# Substitutions in a nanobody against an Lsr2-like DNA bridging protein

Target, Lsr2-like DNA bridging protein (possibly a single domain): MADKLWEVSGTFVRNGAKREFNNVYSGKNADAAKSAAMKDYNTHVRAGYEKKVSYGKLSITKVEEWTKERARAFAKSKGF

Starting nanobody, numbered sequentially along the chain: EVQLVESGGGVVQPGGSLRLSCAASGFTFSNYFLYWYRQAAGIERELIASIPSPDFIDYVDSVKGRFTISRDNSENTMYLQMNSLRAEDTGLYYCAALGRSNFDNPNGEWHGYWGQGTLVTVSS

Here is the predicted structure of the unmutated complex.
């Protein structure tokens, strides 16, 4: 069974500024997608030490399955 | 610096085939949503195909069954195989890449890139 795509949304802190995100990850289910988002964020936290970028708390507020309609709307919302 | 370069456009007869390529430099495709767009004279650029991941491919109705999008992350290249071409497929074809996340971006913006386009002309 192929993985699904999931939109994971929430907030994070970069250099003291609170930011929103709505990123897309592969996973068999919502929990797998949430874990993928946490892993992705932790990679940036680790790289931030060398780049002198501080990353604060990641808060995931929503996990939704990504549909073809959502994918098209997402691209359009970013000017694509 | 990031670049997307399309190639493979040309002149073909109706019913013919072309294979477009989109090569990336300065970033890796694995962290990006990938798209093909086209623009005919006098109209807005339109999305025709997307491949957000190898398992999630989408086409607009006008190209379904005729066009196939694929990606080769090891070559940092995306492809569009176009079969059964029609006069209405004539236009400038662009590849585009949109970042999957904004974690790395200084202002929280979403980074996207466009190629310069490759011309496809379908005429007898």
């Amino acid at each position: 069974m192929a993985d699904k795509l999931w939109e994971v949304s929430g907030t994070f802190v970069r250099n003291g500024a609170k930011r929103e995100f709505n990123n897309v990850y592969s996973g068999k289910n919502a929990d797998a997608a949430k874990s993928a988002a946490m892993k992705d964020y932790n990679t940036h936290v680790r790289a931030g030490y060398e780049k002198k970028v501080s990353y604060g708390k990641l808060s995931i507020t929503k996990v939704e399955e990504w549909t073809k309609e959502r994918a098209r709307a997402f691209a359009k919302s970013k000017g694509f | 610096e990031v670049q997307l370069v399309e190639s493979g456009g040309g002149v073909v007869q109706p019913g013919g085939s072309l294979r477009l390529s989109c090569a990336a430099s300065g970033f890796t495709f694995s962290n990006y949503f990938l798209y093909w767009y086209r623009q005919a004279a006098g109209i807005e650029r339109e999305l025709i195909a997307s491949i957000p991941s190898p398992d999630f491919i989408d086409y607009v109705d006008s190209v379904k069954g005729r066009f196939t999008i694929s990606r080769d992350n090891s070559e940092n290249t995306m492809y569009l195989q176009m079969n059964s071409l029609r006069a209405e497929d004539t236009g400038l074809y662009y590849c585009a890449a949109l970042g999957r996340s904004n974690f790395d971006n200084p202002n929280g913006e979403w980074h996207g890139y466009w190629g310069q386009g490759t011309l496809v002309t379908v005429s007898s």

All structures and effects on binding are a prediction model's presumably reasonable guesses, and none is measured.

## Step 1: Asp58→Ala/Arg100→Ile/Tyr113→Asp

Asp58→Ala/Arg100→Ile/Tyr113→Asp ranks worse than the starting design, which remains the reference. The variant cannot be placed reliably on the target. In the reference, CDR2 Asp58 rests against target Lys68 and forms a salt bridge with target Arg72, while binder Arg100 and Tyr113 only graze the surface. Losing the charge pair is a plausible cause, though it is not tested alone.

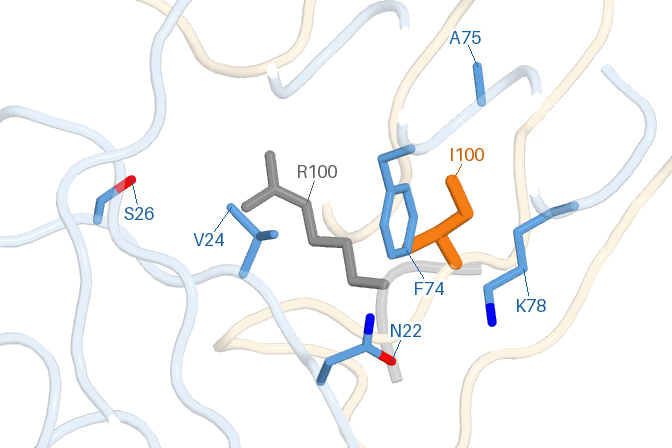
Arg100→Ile overlaid on the reference pose near target Asn22, Val24 and Phe74, with the old side chain gray, the new one orange and target residues blue. In every panel, a dashed line is a polar contact in that particular model; some don't hold up in repeat predictions, and the text doesn't count them.

## Step 2: Asp55→Thr/Asn105→Ser

Asp55→Thr/Asn105→Ser ranks better and becomes the reference. Both positions are peripheral: CDR2 residue 55 still brushes target Asp3 and now also Ala2, and CDR3 residue 105 stays in light contact with target Arg14. Removing a negative charge near target Asp3 may ease repulsion, but the contacts explain little of the gain.

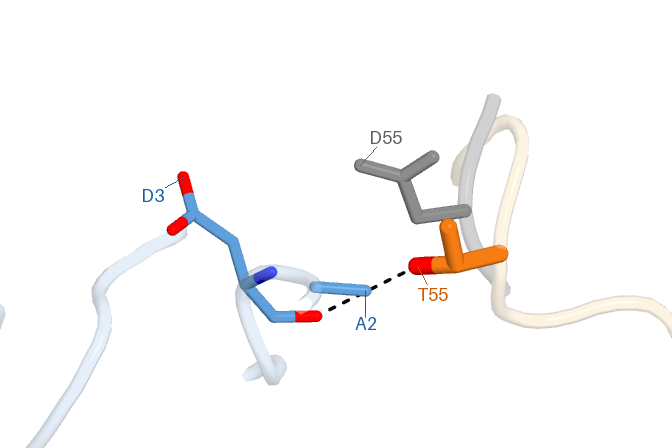
Asp55→Thr beside target Ala2 and Asp3.

## Step 3: Phe103→Tyr/Gly108→Tyr

With Phe103→Tyr/Gly108→Tyr, the design ranks lower than the reference. CDR3 Phe103 nestles among target Phe12, Phe21, Asp40, Tyr41, His44 and Leu58, and its backbone hydrogen-bonds to target Tyr55. Tyr103 lies against target Ala47 instead, while the new Tyr108 takes over much of the vacated pocket. The added hydroxyl may suit this largely aromatic site poorly, or the second ring may compete for it.

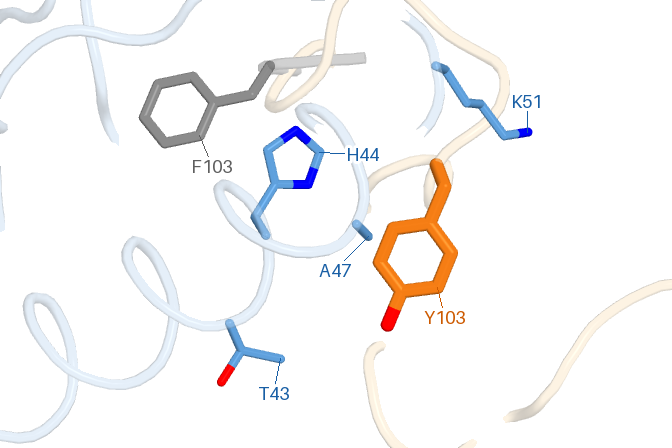
Phe103→Tyr near target His44, Ala47 and Lys51, with the old binder overlaid on the new pose.

## Step 4: Phe33→Gly/Asp58→Asn

Phe33→Gly/Asp58→Asn ranks far worse, and no dependable pose emerges. In the reference, CDR1 Phe33 covers a hydrophobic patch of target Val24, Trp66 and Phe74, which glycine has no side chain to fill. Asparagine keeps the shape of binder Asp58 but lacks the charge that pairs with target Arg72. Either loss could matter.

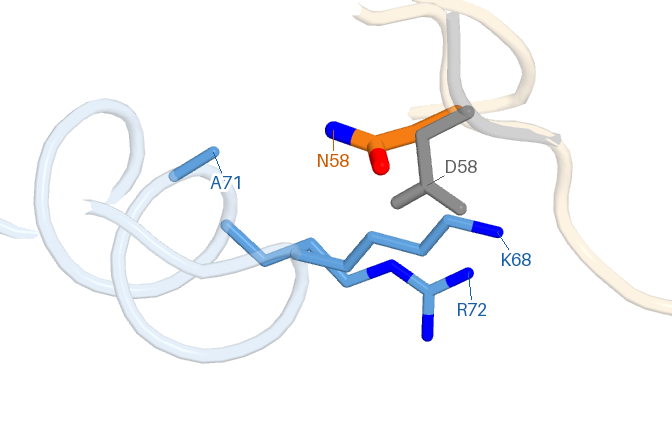
Asp58→Asn overlaid on the reference pose beside target Lys68, Ala71 and Arg72.

## Step 5: Ser101→Glu/Phe103→Arg/Gly108→Thr

The Ser101→Glu/Phe103→Arg/Gly108→Thr variant ranks far lower. Its placement is uncertain, so only the old contacts offer clues. Arginine would bring a charge into the pocket that holds binder Phe103, and glutamate may crowd the spot where the binder's small Ser101 meets target Asn23.

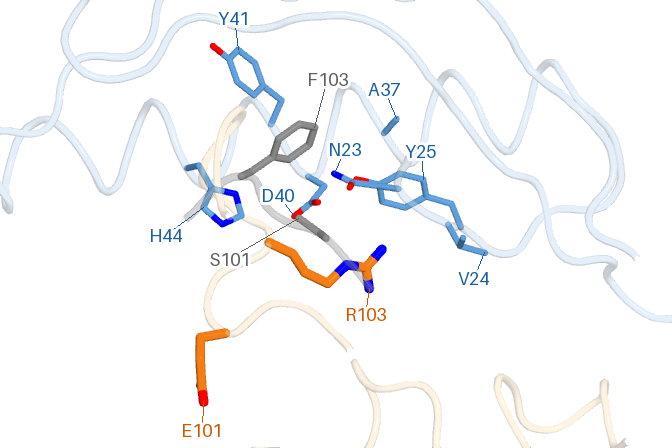
Phe103→Arg and Ser101→Glu overlaid on the reference pose near target Asn23, Asp40, Tyr41 and His44.

## Step 6: Ile57→Glu/Asp58→Gln

Ile57→Glu/Asp58→Gln ranks worse than the reference. Neither new CDR2 residue holds a consistent contact, so the salt bridge to target Arg72 is gone. The binder also shifts, and its Phe103 loses the backbone hydrogen bond to target Tyr55. An acid at position 57 apparently cannot stand in for one at 58.

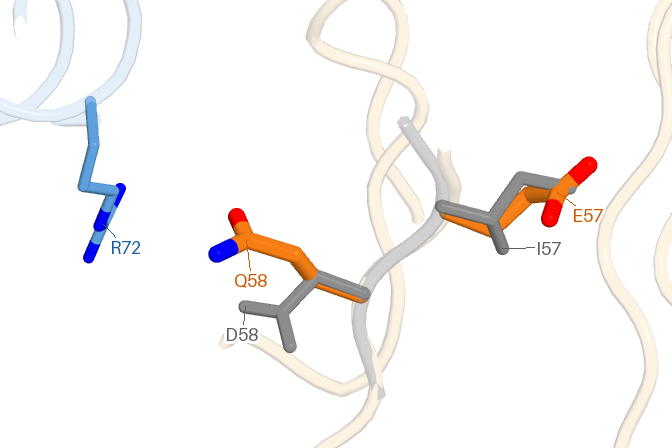
Asp58→Gln and Ile57→Glu with target Arg72, the old binder overlaid on the new pose.

## Step 7: Tyr35→Arg/Ala97→Met

After Tyr35→Arg/Ala97→Met, the design ranks lower. CDR1 Tyr35 sits against Ala75 on a target helix, whereas Arg35 only skims target Ala75 and Arg72. Binder residue 97 grazes target Phe80 in either form. Trading a ring for a positive charge beside an already basic helix may be the cost, although the methionine could contribute.

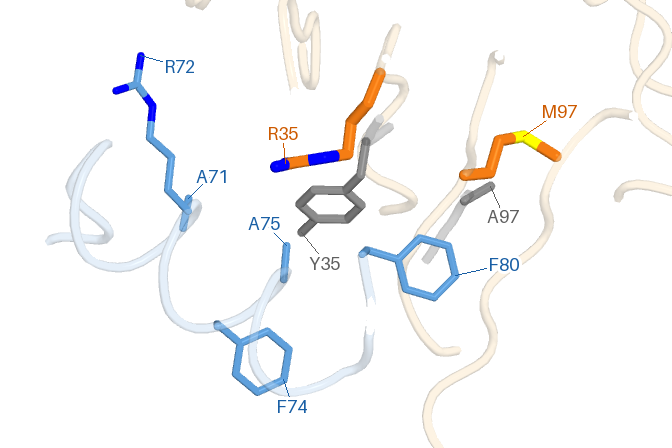
Tyr35→Arg and Ala97→Met near target Arg72, Ala75 and Phe80.

## Step 8: Asn107→Gly/Trp110→Arg

Asn107→Gly/Trp110→Arg ranks worse. CDR3 Trp110 lies across target Asn22, Phe74 and Lys78. Arg110 keeps the Phe74 contact and hydrogen-bonds to the Asn22 backbone, but gives up Lys78. Binder Ser101 gains a hydrogen bond to target Asp40, and residue 107 still brushes target Arg19. Reduced packing or a loop loosened by glycine might outweigh the new bonds.

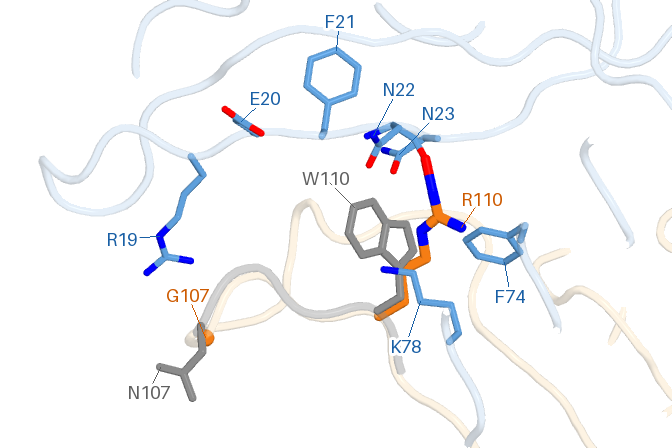
Trp110→Arg and Asn107→Gly near target Arg19, Asn22, Phe74 and Lys78.

## Step 9: Tyr35→Leu/Leu98→Val/Phe103→His

The combination Tyr35→Leu/Leu98→Val/Phe103→His ranks lower. His103 leaves the aromatic pocket, keeping only a glancing contact with target His44, and the binder moves so that its Pro106 meets target Phe12 and Phe21. Leu35 still reaches target Ala75, but target Phe80 loses its packing with binder residue 98 and its hydrogen bond from binder Tyr37. Histidine may be too small and polar for the pocket, though the losses at Phe80 could also count.

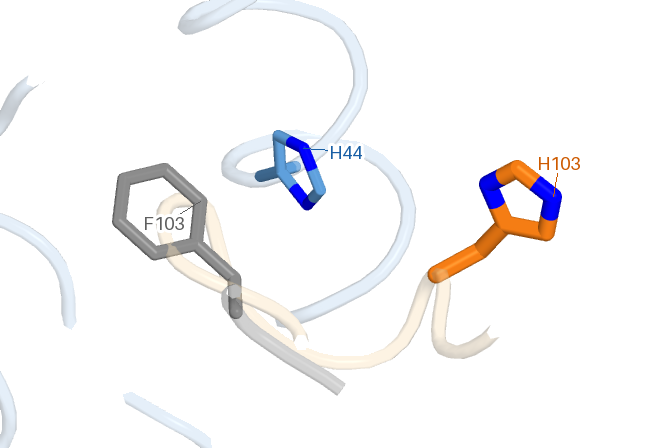
Phe103→His beside target His44, with the old binder overlaid on the new pose.

## Step 10: Asp58→Tyr/Ser105→Trp

Asp58→Tyr/Ser105→Trp ranks worse than the reference. Tyr58 makes only light contact with target Lys68 and cannot form the salt bridge to Arg72. Trp105 grazes target Arg19 where serine grazes Arg14. Neither large ring finds packing that might repay the lost charge pair.

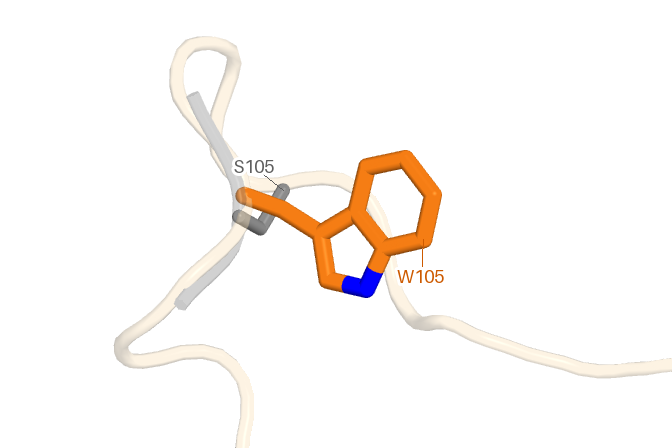
Ser105→Trp, with no target residue near enough to be drawn.

## Step 11: Arg100→Trp/Phe103→Val

With Arg100→Trp/Phe103→Val, the design ranks far lower and has no reliable pose. Valine is hydrophobic but probably too short to fill the pocket as binder Phe103 does. Tryptophan adds a rigid ring where binder Arg100 only skims target Asn23 and Val24, and its share of the drop is unknown.

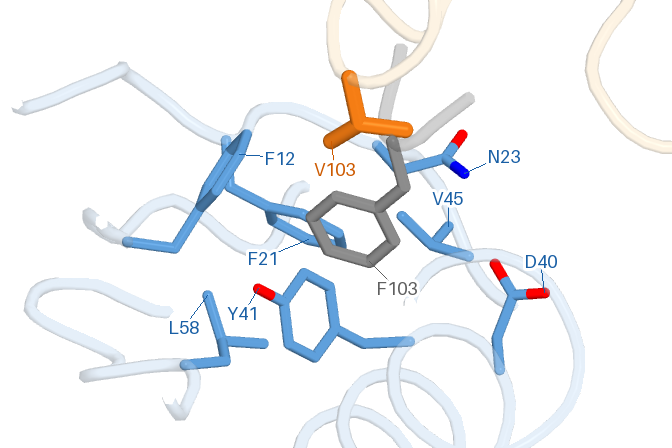
Phe103→Val among target Phe12, Phe21, Tyr41 and Leu58.

## Step 12: Tyr59→Asn/Asp104→Ile/Gly112→Glu

Tyr59→Asn/Asp104→Ile/Gly112→Glu ranks far worse, with the binder's position unresolved. In the reference, binder Tyr59 bonds to target Arg72 through its backbone, which asparagine could also do. Binder Asp104 lightly touches target Arg14, His44 and Tyr55, and Gly112 brushes target Phe80. These modest contacts do not explain so large a fall; altered loop shape is one possibility.

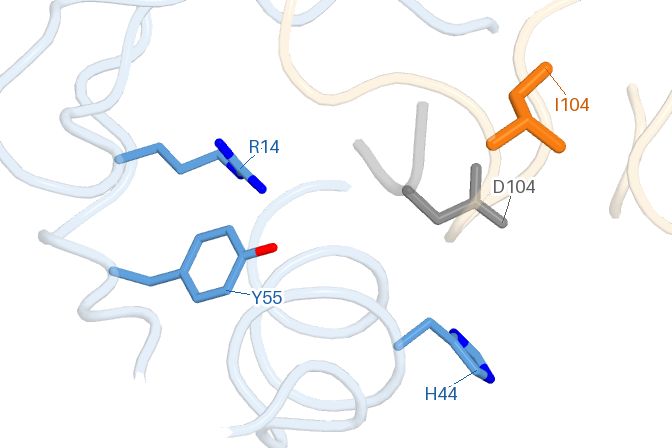
Asp104→Ile near target Arg14, His44 and Tyr55.

## Step 13: Pro52→His/Thr55→Asn/Trp110→Arg

Pro52→His/Thr55→Asn/Trp110→Arg ranks higher, and all three substitutions enter the reference. In CDR2, His52 hydrogen-bonds to target Trp66 and rests against it and Ala71, while binder Ser53 takes over the proline's contact with target Leu5. Asn55 remains peripheral, near target Asp3.

Arg110 gives up target Lys78 but keeps Phe74, and hydrogen-bonds to the target strand at Asn22, including its backbone, and at Asn23. The same arginine is part of a lower-ranking pair in step 8, so the gain may come from His52 or depend on the combination.

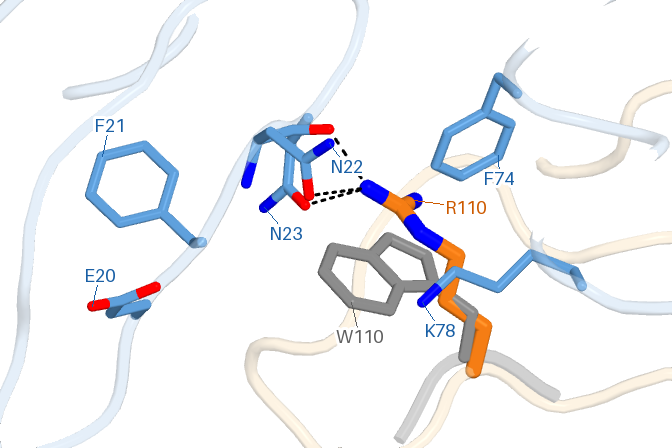
Trp110→Arg beside target Asn22, Asn23, Phe74 and Lys78.

## Step 14: Ile57→Gln/Arg100→Gln/Phe103→Asp

Against the new reference, Ile57→Gln/Arg100→Gln/Phe103→Asp ranks lower. Gln57 retains a backbone hydrogen bond to target Lys68, and Gln100 bonds to target Asn23 and the Val24 backbone. Asp103, however, abandons the pocket and only grazes target Lys78. The binder repositions, its Ser101 and Asn102 losing their bonds to target Asn23 as Asn102 pairs with target Asn22. The cost of burying a carboxylate among aromatic rings and beside target Asp40 plausibly drives the rearrangement.

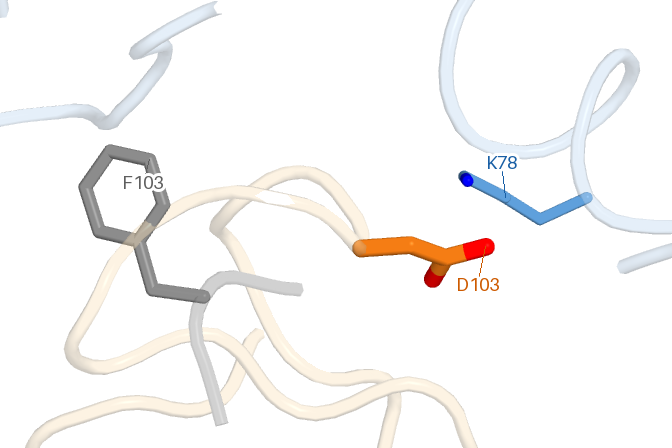
Phe103→Asp with target Lys78, the old binder overlaid on the new pose.

## Step 15: Ser101→Arg/Asn107→Arg

Ser101→Arg/Asn107→Arg ranks worse. CDR3 Arg101 still leans on target Asn23 but lacks the serine's hydrogen bond to it. Residue 107 stays in light contact with target Arg19, now with a like charge. Both the missing bond and some repulsion could contribute.

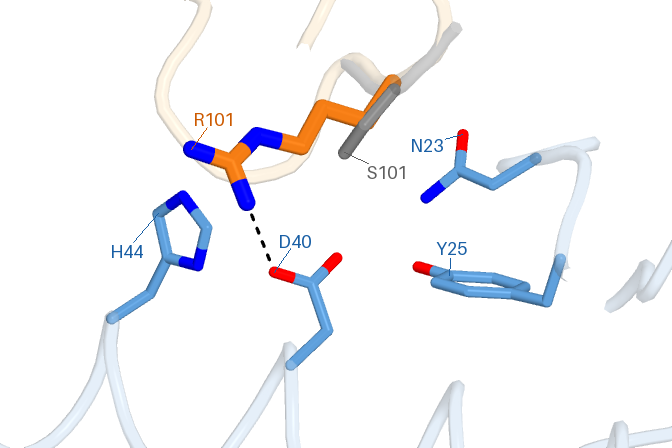
Ser101→Arg near target Asn23, Tyr25, Asp40 and His44.

## Step 16: Phe33→Gly/Ser53→Gly/Phe103→Leu

The Phe33→Gly/Ser53→Gly/Phe103→Leu variant ranks far lower and yields no trustworthy pose. The glycines remove the ring that covers target Val24, Trp66 and Phe74 and the serine that meets target Leu5. Leucine keeps position 103 hydrophobic but lacks a flat aromatic face. With so much packing altered together, leucine's own effect cannot be judged.

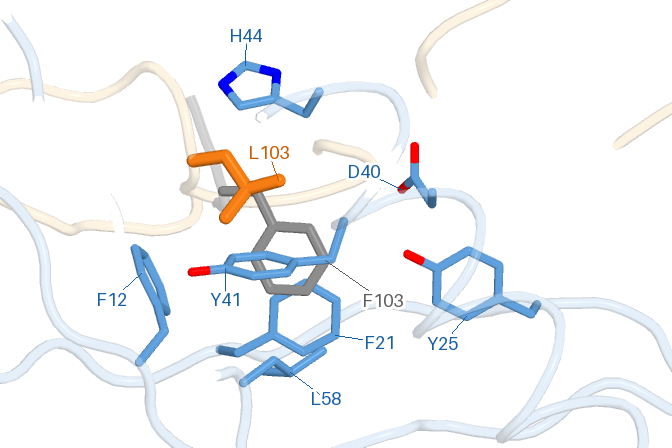
Phe103→Leu among target Phe12, Phe21, Tyr41, His44 and Leu58.

## Step 17: Leu98→Tyr/Gly112→Ser

Leu98→Tyr/Gly112→Ser ranks better and is carried forward as the reference. CDR3 Leu98 contacts target Phe74, Lys78 and Phe80, whereas Tyr98 rests on Lys78 alone; Ser112 has no lasting target contact. Binder Tyr35 and Tyr37 release target Phe80. Framework Tyr37 now hydrogen-bonds to the backbone of target Ala75 and meets Gly79, and framework Leu47 also settles against Ala75. The benefit may come from seating the framework on the target's last helix instead of its terminal residue.

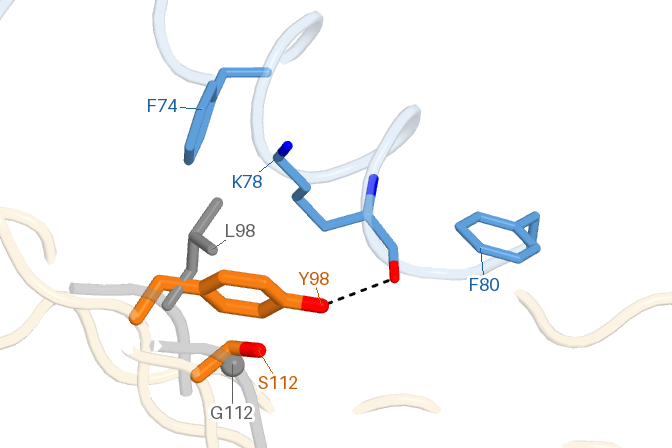
Leu98→Tyr and Gly112→Ser near target Phe74, Lys78 and Phe80.

## Step 18: Tyr98→Leu/Ser105→Tyr

With Tyr98→Leu/Ser105→Tyr, the design ranks lower. Leu98 regains target Phe74 and Phe80, while Tyr105 loses the serine's light touch on target Arg14. Binder Asp104 gains a hydrogen bond to target His44, but binder Asn102 loses target Phe12 and the Glu20 backbone, and framework Trp114 loses target Gly79. This fits a preference for tyrosine at 98, although bulk at 105 could equally disturb the loop.

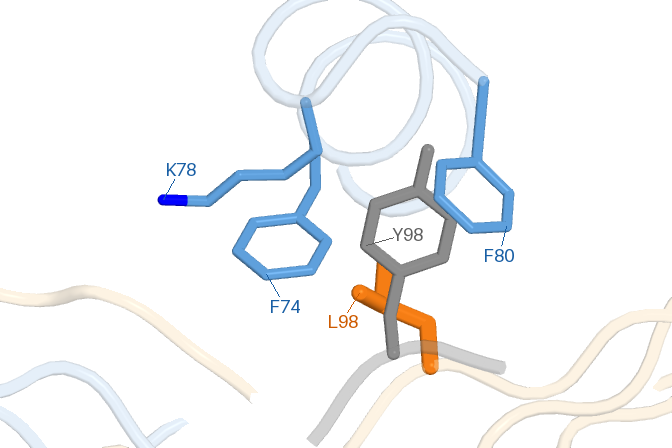
Tyr98→Leu near target Phe74, Lys78 and Phe80.

## Step 19: Asn102→Asp/Gly108→Glu

Asn102→Asp/Gly108→Glu ranks far worse. CDR3 Asp102 keeps contact with target Phe21 and Asn23 but loses Phe12, and its bond to the target backbone moves from Glu20 to Asn22. Residue 108 still only brushes target Arg19. Binder His52 and Arg100 gain hydrogen bonds, while binder Leu47, Ser101 and Arg110 lose packing against target Lys76, Asn23 and Phe74, respectively. Aspartate lacks the amide that can donate a hydrogen bond to a backbone carbonyl, and replacing glycine may strain the loop; either could underlie the drop.

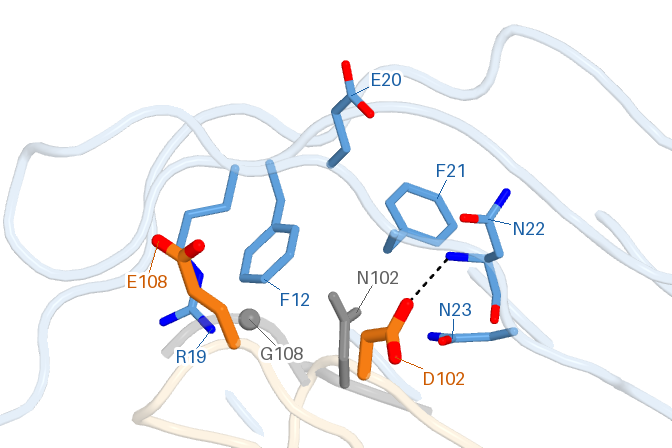
Asn102→Asp and Gly108→Glu near target Phe12, Arg19, Glu20, Phe21 and Asn22.

## The resulting design

The best design is that of step 17, carrying Pro52→His/Asp55→Asn/Leu98→Tyr/Asn105→Ser/Trp110→Arg/Gly112→Ser. It ranks far better than the start, and its interface is predicted with moderate confidence.

Final sequence: EVQLVESGGGVVQPGGSLRLSCAASGFTFSNYFLYWYRQAAGIERELIASIHSPNFIDYVDSVKGRFTISRDNSENTMYLQMNSLRAEDTGLYYCAAYGRSNFDSPNGERHSYWGQGTLVTVSS

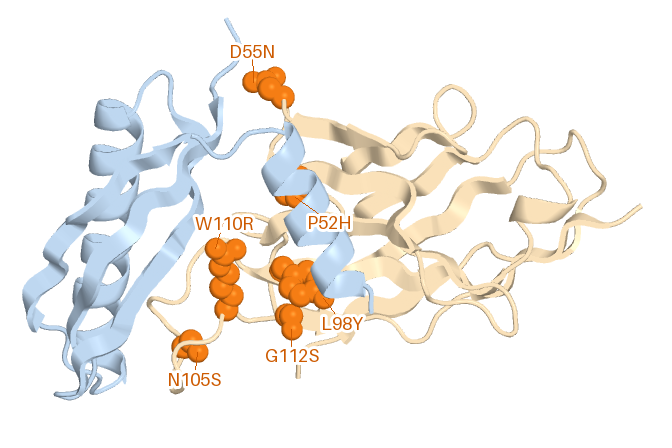
The whole final complex, with the target pale blue, the binder pale orange and side chains that differ from the start as orange spheres.

## What this target wants from a binder

These preferences are inferred from substitutions made in groups. The predictions most consistently favor phenylalanine at binder position 103, in the pocket lined by target Phe12, Phe21, Tyr41, His44 and Leu58. Every variant with Tyr, Arg, His, Val, Asp or Leu there ranks lower. Along the neighboring target strand, Glu20 to Val24, they favor hydrogen-bonding partners on the binder: the backbone of residue 100, a small hydroxyl at 101, a neutral amide at 102 and, in the final combination, arginine at 110.

Toward the target's C-terminus, the predictions favor binder Phe33 and His52 against target Trp66, and binder Asp58 paired with target Arg72. Binder Tyr35, Tyr37, Leu47, Tyr98 and Trp114 supply aromatic and hydrophobic surface along the target helix from Phe74 to Gly79.

They disfavor designs that neutralize binder Asp58, strip Phe33 to glycine, or introduce charge at 35, 101 or 102. Large rings at the peripheral position 105 and replacements of binder Gly108 also appear only in lower-ranking designs.